Client: The target is a BadM/Rrf2 family transcriptional regulator from Actinomycetes: MRLSARTDYALRAVSELAAAPPGPVPAERIAAAQQIPRRFLDNILLQLRRAGLIHSMRGPEGGYWLARPAEEITLADVIGVIEGRPEFQEHGGYPGAAGPLAAVWAALREHEERLLAETTFAQIVAGR

My starting design is this 82-residue minibinder: QSEMTPEELELLEEYQRYAHNHDEDEDDEDEELTEEERRLYRFELREAEESLRRYRAHGGGEENDAMIRWLERNIRRIRRRL

The two are predicted to dock like this:
């Protein structure tokens, strides 16, 4: 699966929140640490907040935090919020001797999906 | 469980518009809140309480315990302001 730039930035932003000390993380810190253009970041943070993955507080000491522990947030959770739906491949299948290629691609896709669903941001920031 | 109601989404959008349109410094604790400010603090309180519930339900670990303590302090700060 190929990730859009927006999805990559979202994964970076959530990783930064998961790695941060307790408390709110200002958007400016996230943008600087992960080299995310601020306009993209602000939009991504709103999208994550609407989905309930992050919360925020106002003020000069404000910022964002993970709505729940990093152990409970997976790569698939963030990708699903940003992408909505996995990339669509409707026309699989190969004629004749090439038929078994479809099974190889299906197995690879299943492995990818499982990996994304099982990998938490706690694992990412701990290094596994 | 983490899905927002239509009313909650409207409040979130109001919150974002307010923050965008105002130069928000930390409030002076002696100043009286406007009704709009009270609504926004109540929204922040609700989010912090939801997070606290989620972190407590997950259980122990030094990182989660530290986050619980921060959330408890933040909730007390918000409640004193209201």
């Amino acid at each position: 699966m190929r990730l859009s730039a927006r999805t990559d930035y979202a994964l970076r932003a959530v990783s930064e929140l998961a790695a941060a000390p307790p408390g709110p993380v200002p958007a400016e810190r996230i943008a600087a640490a992960q080299q995310i253009p601020r306009r993209f970041l602000d939009n991504i943070l709103l999208q994550l907040r609407r989905a309930g993955l992050i919360h925020s507080m106002r003020g000069p000491e404000g910022g964002y935090w993970l709505a729940r522990p990093a152990e409970e947030i997976t790569l698939a959770d963030v990708i699903g919020v940003i992408e909505g739906r996995p990339e669509f491949q409707e026309h699989g299948g190969y004629p004749g001797a090439a038929g078994p290629l479809a099974a190889v691609w299906a197995a690879l896709r299943e492995h990818e999906e499982r990996l994304l669903a099982e990998t938490t941001f706690a694992q990412i920031v701990a290094g596994r | 469980q983490s899905e927002m109601t239509p009313e909650e989404l409207e409040l979130l959008e109001e919150y974002q518009r307010y923050a965008h349109n105002h130069d928000e410094d930390e409030d002076d604790e002696d100043e009286e809140l406007t009704e709009e400010e009270r609504r926004l603090y109540r929204f922040e309180l609700r989010e912090a309480e939801e997070s606290l519930r989620r972190y407590r339900a997950h259980g122990g670990g030094e990182e989660n315990d530290a986050m619980i303590r921060w959330l408890e302090r933040n909730i007390r700060r918000i409640r004193r302001r209201l």

Where does it sit?

Consultant: All structures and binding effects here are computed, not measured, and may be mistaken. The binder's second helix lies along the target's strand residues H55 to M57 and W65 to R68, reaching R58 at one end and P69, E71 and E72 at the other. Its third helix covers the target's P22 to P24 loop, and its first lies near the target's R49 and R50.

Client: Assume A19S+E47Q+A48L+R54E were introduced. Is binding predicted to drop?

Consultant: No, it's predicted to rise, so this candidate becomes the parent sequence. L48 packs against the target's M57 and W65, where alanine only grazed W65. Q47 gives up a salt bridge to the target's R49, but keeps its hydrogen bond to H55 and adds one to the S56 backbone. E54 removes a positive charge beside the target's R68, though it now faces a like charge in E72, a former salt-bridge partner. S19 only brushes the target's R58. Better nonpolar packing plausibly helps, but no single mutation can take the credit.

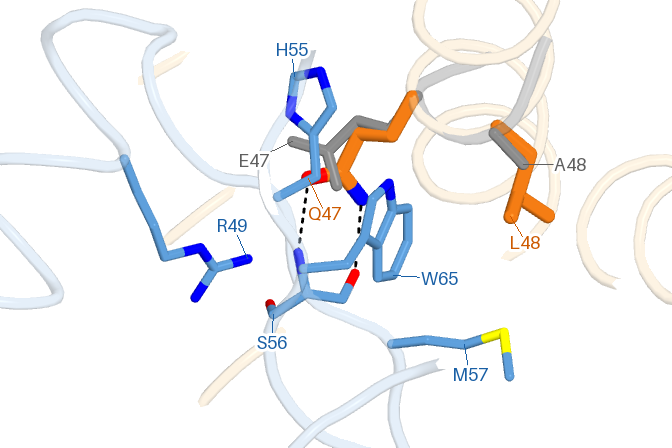
E47Q and A48L near the target's R49, H55, S56, M57 and W65, with old side chains gray, new ones orange and target residues blue. In every panel, a dashed line is a polar contact in that particular model; the description keeps to bonds found in a majority of the models.

Client: Is S2F+E44D+S51D likely to strengthen binding?

Consultant: No, it probably weakens it greatly, and no reliable binding arrangement emerges. In the parent sequence, S51 hydrogen-bonds to the target's W65 and A67 backbone, while E44 reaches the R58 backbone. Aspartate may be too short at 44, or an unwelcome charge at 51. The binder's S2 had little contact to lose.

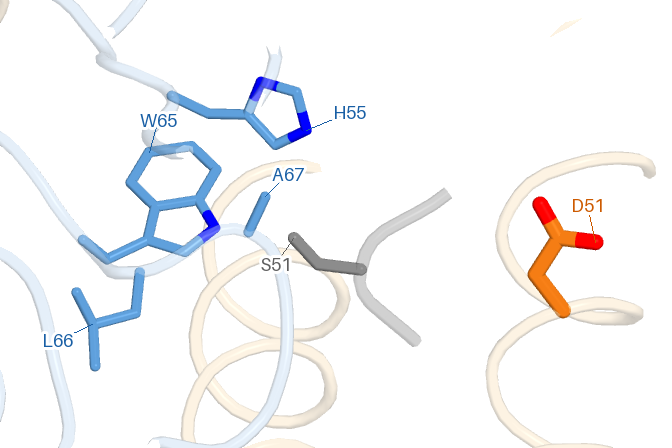
S51D, laid onto the parent's pose, beside the target's H55, W65, L66 and A67.

Client: Is L9K+L12V+L48M deleterious to binding?

Consultant: No, it is predicted to be neutral, and the parent sequence stays. M48 covers the target's M57 and W65 as leucine did. In the first helix, K9 loosens contact with the target's R50, while V12 rests against R49 and R50 instead of L46 and R49. That helix seems forgiving.

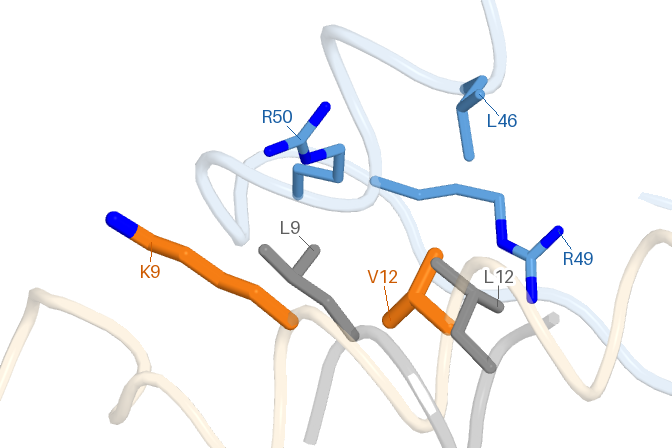
L12V and L9K beside the target's L46, R49 and R50.

Client: True or false: Y18K+Y41D+R77I would cost the binder some binding.

Consultant: False; it gains predicted binding and becomes the parent sequence. On the second helix, D41 forms a salt bridge with the target's R58, which tyrosine only skimmed, and the binder's L40 now packs against that arginine too. K18 drops tyrosine's contact with it, and I77 makes no lasting contact. The rearrangement around R58 may explain the gain, though the mutations aren't separated.

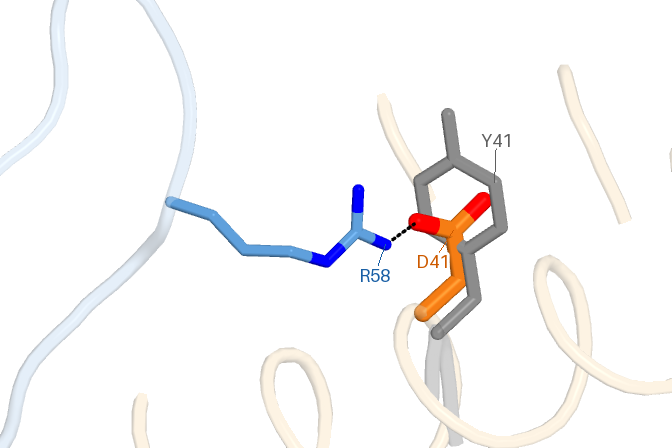
Y41D beside the target's R58.

Client: If the parent sequence acquires Q1S+Q16E+E26D, which direction would binding move?

Consultant: Probably nowhere, so it isn't carried forward. E16, in the first helix, gains packing against the target's L46 and R49 and a salt bridge to R49, without evident benefit. The binder's loop positions 1 and 26 have no stable contact before or after.

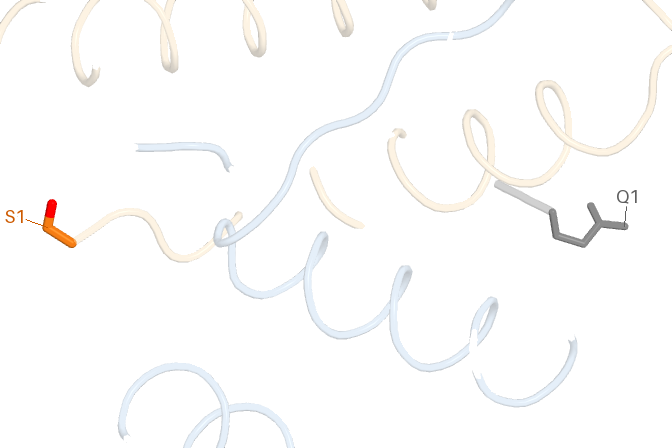
Q1S, with the old binder laid onto the new pose and no target residue close enough to draw.

Client: Would you expect E50R+E54A+Y55R to help this binder engage the target?

Consultant: No, it should hinder engagement. The binder's R55 keeps tyrosine's hydrogen bonds to the target's L66 and R68 backbone, but stops packing against R68, and A54 hardly reaches that residue either. The binder's position 50 still just brushes the target's H55. Lost packing and a more positive surface near R68 are plausible causes.

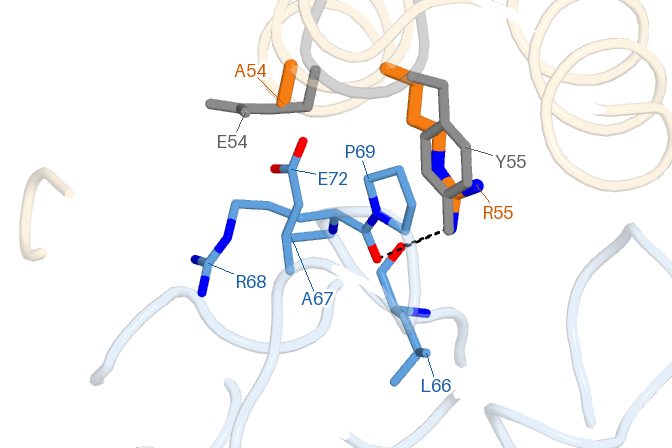
Y55R and E54A near the target's L66 to P69 and E72.

Client: Assume S2N+E3P+K18Y+Q47E were introduced. Is binding predicted to drop?

Consultant: No, it's predicted to stay level, leaving the parent sequence in place. E47 regains the salt bridge to the target's R49 while keeping the H55 and S56 contacts, so either glutamate or glutamine seems to serve. The binder's Y18 only grazes the target's R58, and N2 and P3 make no lasting contact.

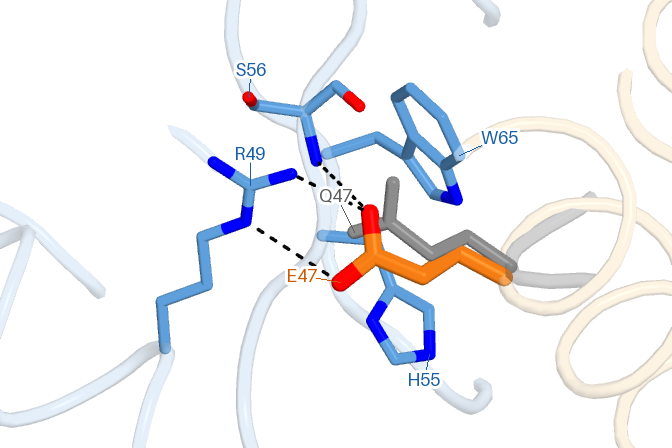
Q47E among the target's R49, H55, S56 and W65.

Client: Is E3V+Q47L+W70L likely to strengthen binding?

Consultant: No, it probably weakens it sharply. The third helix's W70 spans the target's G23, P24, M57 and W65, whereas leucine reaches only G23 and P24. L47 cannot hydrogen-bond to the target's H55 or S56, and V3 makes no contact that holds. The binder shifts, and its E44 loses the target's M57 and R58 backbone. I suspect the missing tryptophan ring, but L47 may contribute.

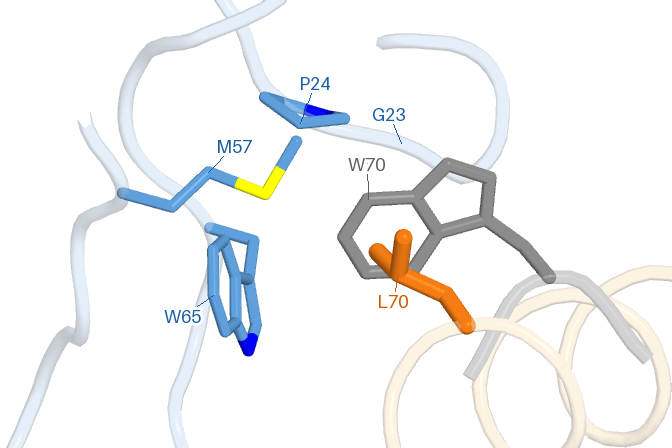
W70L against the target's G23, P24, M57 and W65.

Client: Is E3K+E8Y+E50T+S51I deleterious to binding?

Consultant: Yes, it is predicted to be severely so, with no trustworthy pose. The binder's E3, E8 and E50 had little or no contact, which points toward S51I. Isoleucine is bulkier and lacks the hydroxyl that serine offers to the target's W65 and A67.

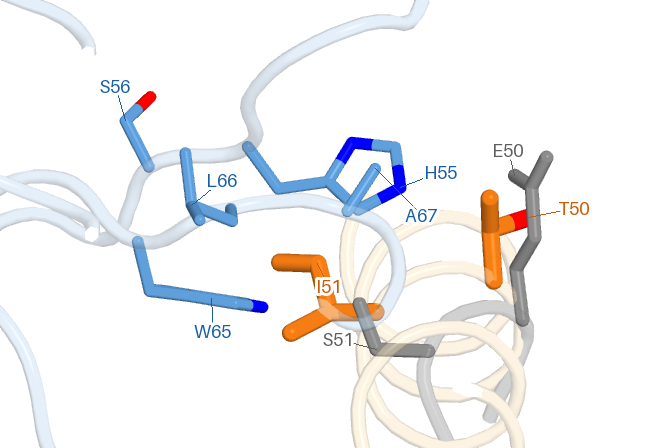
S51I and E50T, laid onto the parent's pose, near the target's H55, S56 and W65 to A67.

Client: True or false: L40I+D41E+Q47A+E63R would cost the binder some binding.

Consultant: False; predicted binding is retained, though the parent sequence stands. I40 still packs against the target's R58, but the binder's positions 41 and 44 lose their salt bridges to it. A47 touches the target's H55 without hydrogen bonding. Meanwhile R63, in the third helix, bonds to the backbone of the target's L17, A18 and A20. Either that compensates, or the lost contacts matter little.

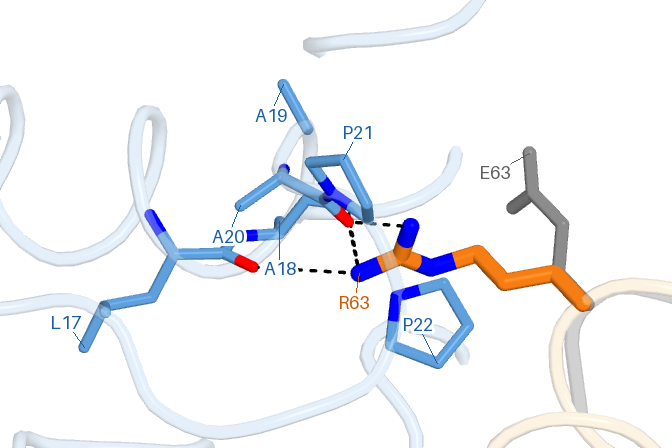
E63R beside the target's L17 to P22.

Client: If the parent sequence acquires E3D+E8I+E37Q+E50L, which direction would binding move?

Consultant: Most likely it stays flat, and the parent sequence is kept. The binder's positions 3 and 8 still lack stable contacts, while Q37 and L50 skim the target's R58 and H55, respectively, as the glutamates did. These positions look peripheral.

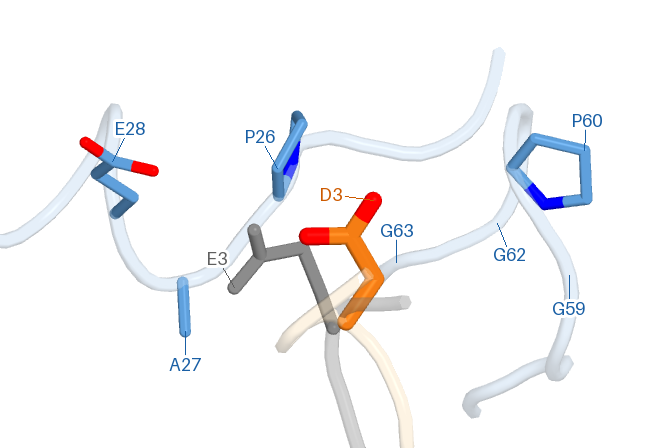
E3D with the target's P26 to E28, G59, P60, G62 and G63.

Client: Would you expect E3H+E37W+E50Q+E54Q to help the binder engage the target?

Consultant: No, I'd expect it to hinder engagement. W37 gains packing against the target's R58, and Q54 keeps touching R68 while removing the like charge near E72, yet the binder shifts. Its positions 3 and 50 remain marginal. The contacts don't explain the decline, although an acid at 54 may suit the target's positive R68.

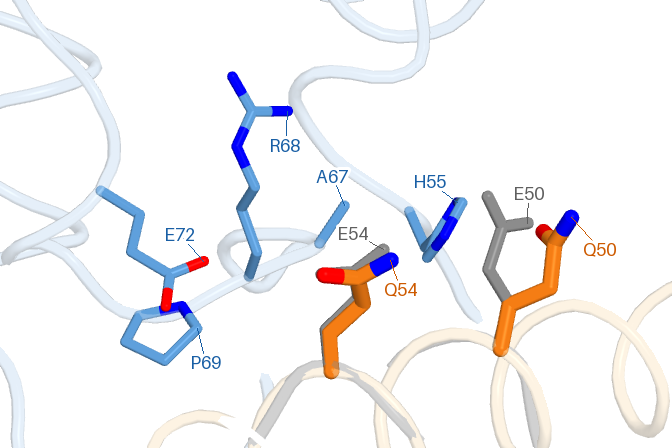
E54Q and E50Q near the target's H55, A67, R68, P69 and E72.

Client: Assume S2A+E44D+Q47E were introduced. Is binding predicted to drop?

Consultant: Yes, it's predicted to drop, and the pose moves. D44 keeps a salt bridge to the target's R58, but loses the backbone hydrogen bond and the packing against M57 and R58. E47 again pairs with the target's R49, as in an earlier neutral candidate, and the binder's A2 has no lasting contact. I infer that position 44 needs glutamate's reach as well as its charge.

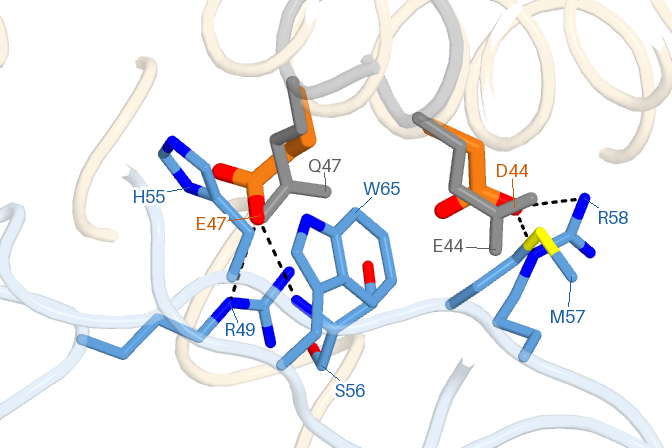
Q47E and E44D near the target's R49, H55 to R58 and W65.

Client: Is E44I+H58R+E63R likely to strengthen binding?

Consultant: No, it probably weakens it a great deal. I44 touches the target's M57 but abandons R58, and the binder's D41 loses its salt bridge too. The binder's new R58 packs against the target's P69, E71 and E72, but lacks histidine's hydrogen bond to E72. R63 bonds to the target's A19 and A20 backbone, and was tolerated before, so suspicion falls on the other two mutations.

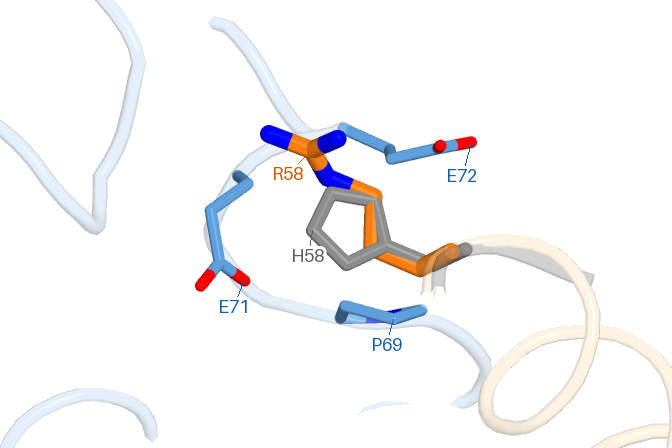
The binder's H58R beside the target's P69, E71 and E72.

Client: Is E7I+E37R+L40F+E44I deleterious to binding?

Consultant: Yes, strongly so in the prediction. The binder moves, with I44 now against the target's A107 and F40 grazing H111. Their former contacts with the target's R58 vanish, as does the salt bridge from D41, while I7 and R37 find no stable partner. Stripping acids from this stretch and adding arginine plausibly makes it a poor match for R58.

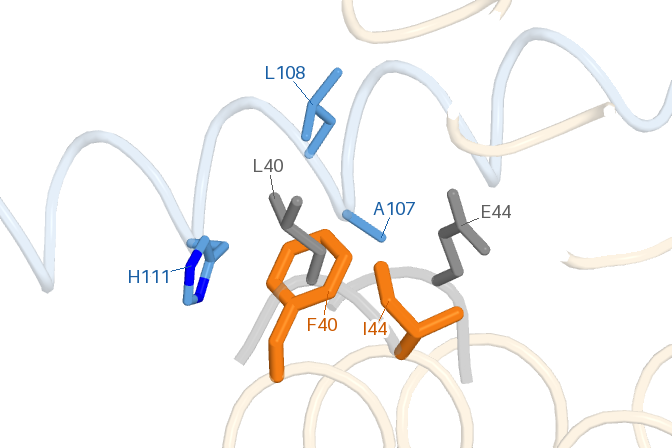
E44I and L40F, with the old binder laid onto the new pose, near the target's A107, L108 and H111.

Client: True or false: E3L+E8Q+E44K+Q47E would cost the binder some binding.

Consultant: True, much predicted binding is lost. K44 touches the target's M57 and bonds to the S56 backbone, but the binder's positions 40, 41 and 44 all lose their hold on R58, possibly through charge repulsion. E47 keeps only the target's H55, and Q8 has no stable partner. New packing from L3 against the target's A51 and G52 doesn't make up the difference.

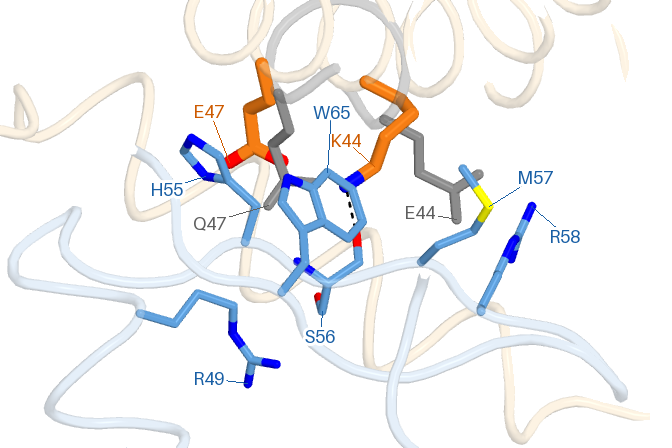
E44K and Q47E near the target's R49, H55 to R58 and W65.

Client: If the parent sequence acquires D41R+Q47S+E50A, which direction would binding move?

Consultant: Probably nowhere, so the parent sequence remains. The binder's positions 41 and 44 lose their salt bridges to the target's R58, S47 packs against H55 without hydrogen bonds, and A50 only brushes H55. The binder's E44 does retain its bond to the R58 backbone and its packing on M57, which suggests these matter more than the salt bridges.

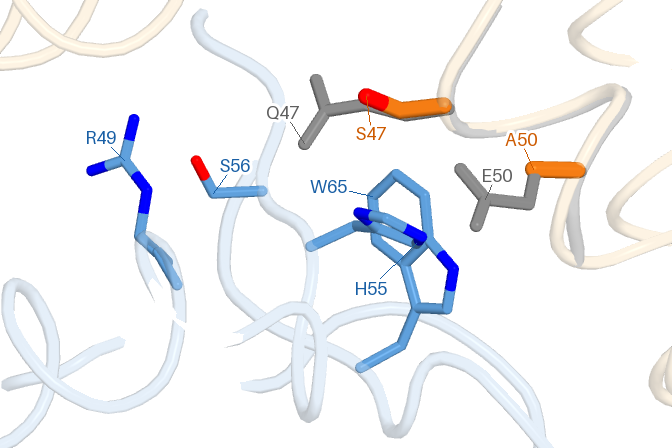
Q47S and E50A near the target's R49, H55, S56 and W65.

Client: Would you expect S2W+E3Y+S51V to help the binder engage the target?

Consultant: No, it should hinder engagement badly, and no dependable pose appears. The binder's loop positions 2 and 3 had no stable contacts, so S51V is the likely cause. Valine cannot replace serine's hydrogen bonds to the target's W65 and A67, and its branch may crowd them.

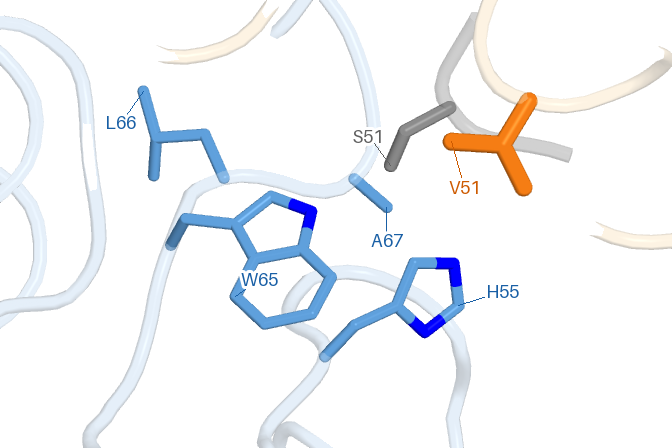
S51V, laid onto the parent's pose, beside the target's H55, W65, L66 and A67.

Client: Assume E7W+L40M+E50P+L71V were introduced. Is binding predicted to drop?

Consultant: Yes, it's predicted to drop steeply. M40 still packs against the target's R58, W7 makes no lasting contact, and P50 and V71 lose only faint contacts with the target's H55 and W65. That hardly explains it. Proline may distort the binder's second helix right beside S51, since leucine and alanine were tolerated at 50.

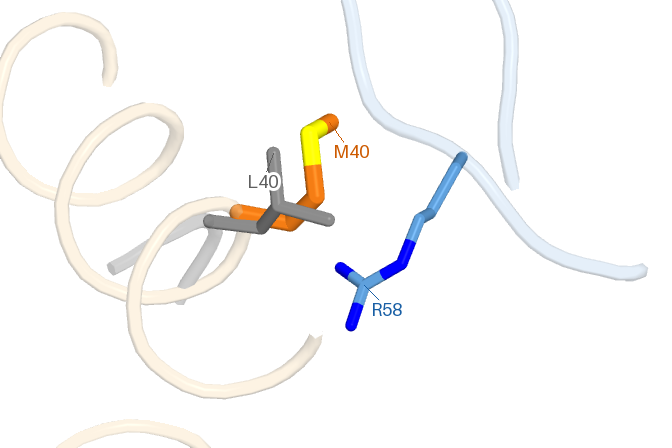
L40M beside the target's R58.

Client: Which design comes out best overall?

Consultant: The predictions favor the parent sequence carrying A19S+E47Q+A48L+R54E and Y18K+Y41D+R77I, whose modelled interface is confident: QSEMTPEELELLEEYQRKSHNHDEDEDDEDEELTEEERRLDRFELRQLEESLREYRAHGGGEENDAMIRWLERNIRIIRRRL

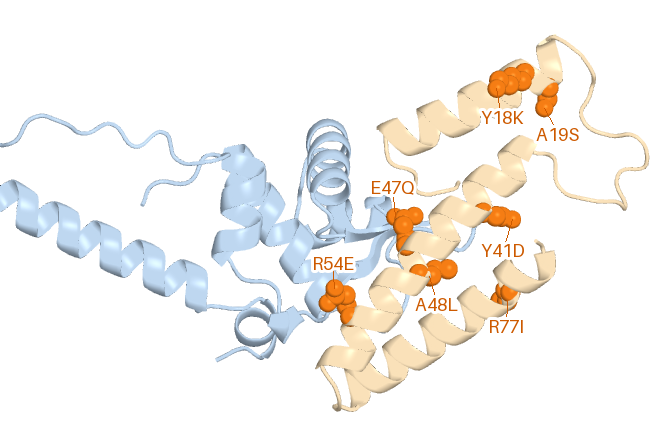
The whole final complex, with the target pale blue, the binder pale orange and side chains that differ from the start as orange spheres.

Client: What does this target want from a binder?

Consultant: The predictions favor an unbroken second helix along the target's strands, with a small hydroxyl at binder position 51 for the target's W65 and A67, and glutamate at 44 to reach M57 and the R58 backbone. Every candidate replacing either fares worse, though always with other mutations present.

They also favor leucine or methionine at binder position 48 against the target's W65, and tryptophan at 70 bridging G23, P24, M57 and W65. More tentatively, keep the binder's E54, Y55 and H58 facing the target's R68, P69 and E72. The binder's A66 and M67 cover the target's P22, but go untested.

Binder position 41 accepts either charge, 47 accepts glutamine, glutamate, alanine or serine, and the first helix appears tolerant. Avoid branched or acidic residues at 51, shorter, nonpolar or positive ones at 44, a smaller side chain at 70, and proline at 50. An extra salt bridge alone is no assurance of better predicted binding.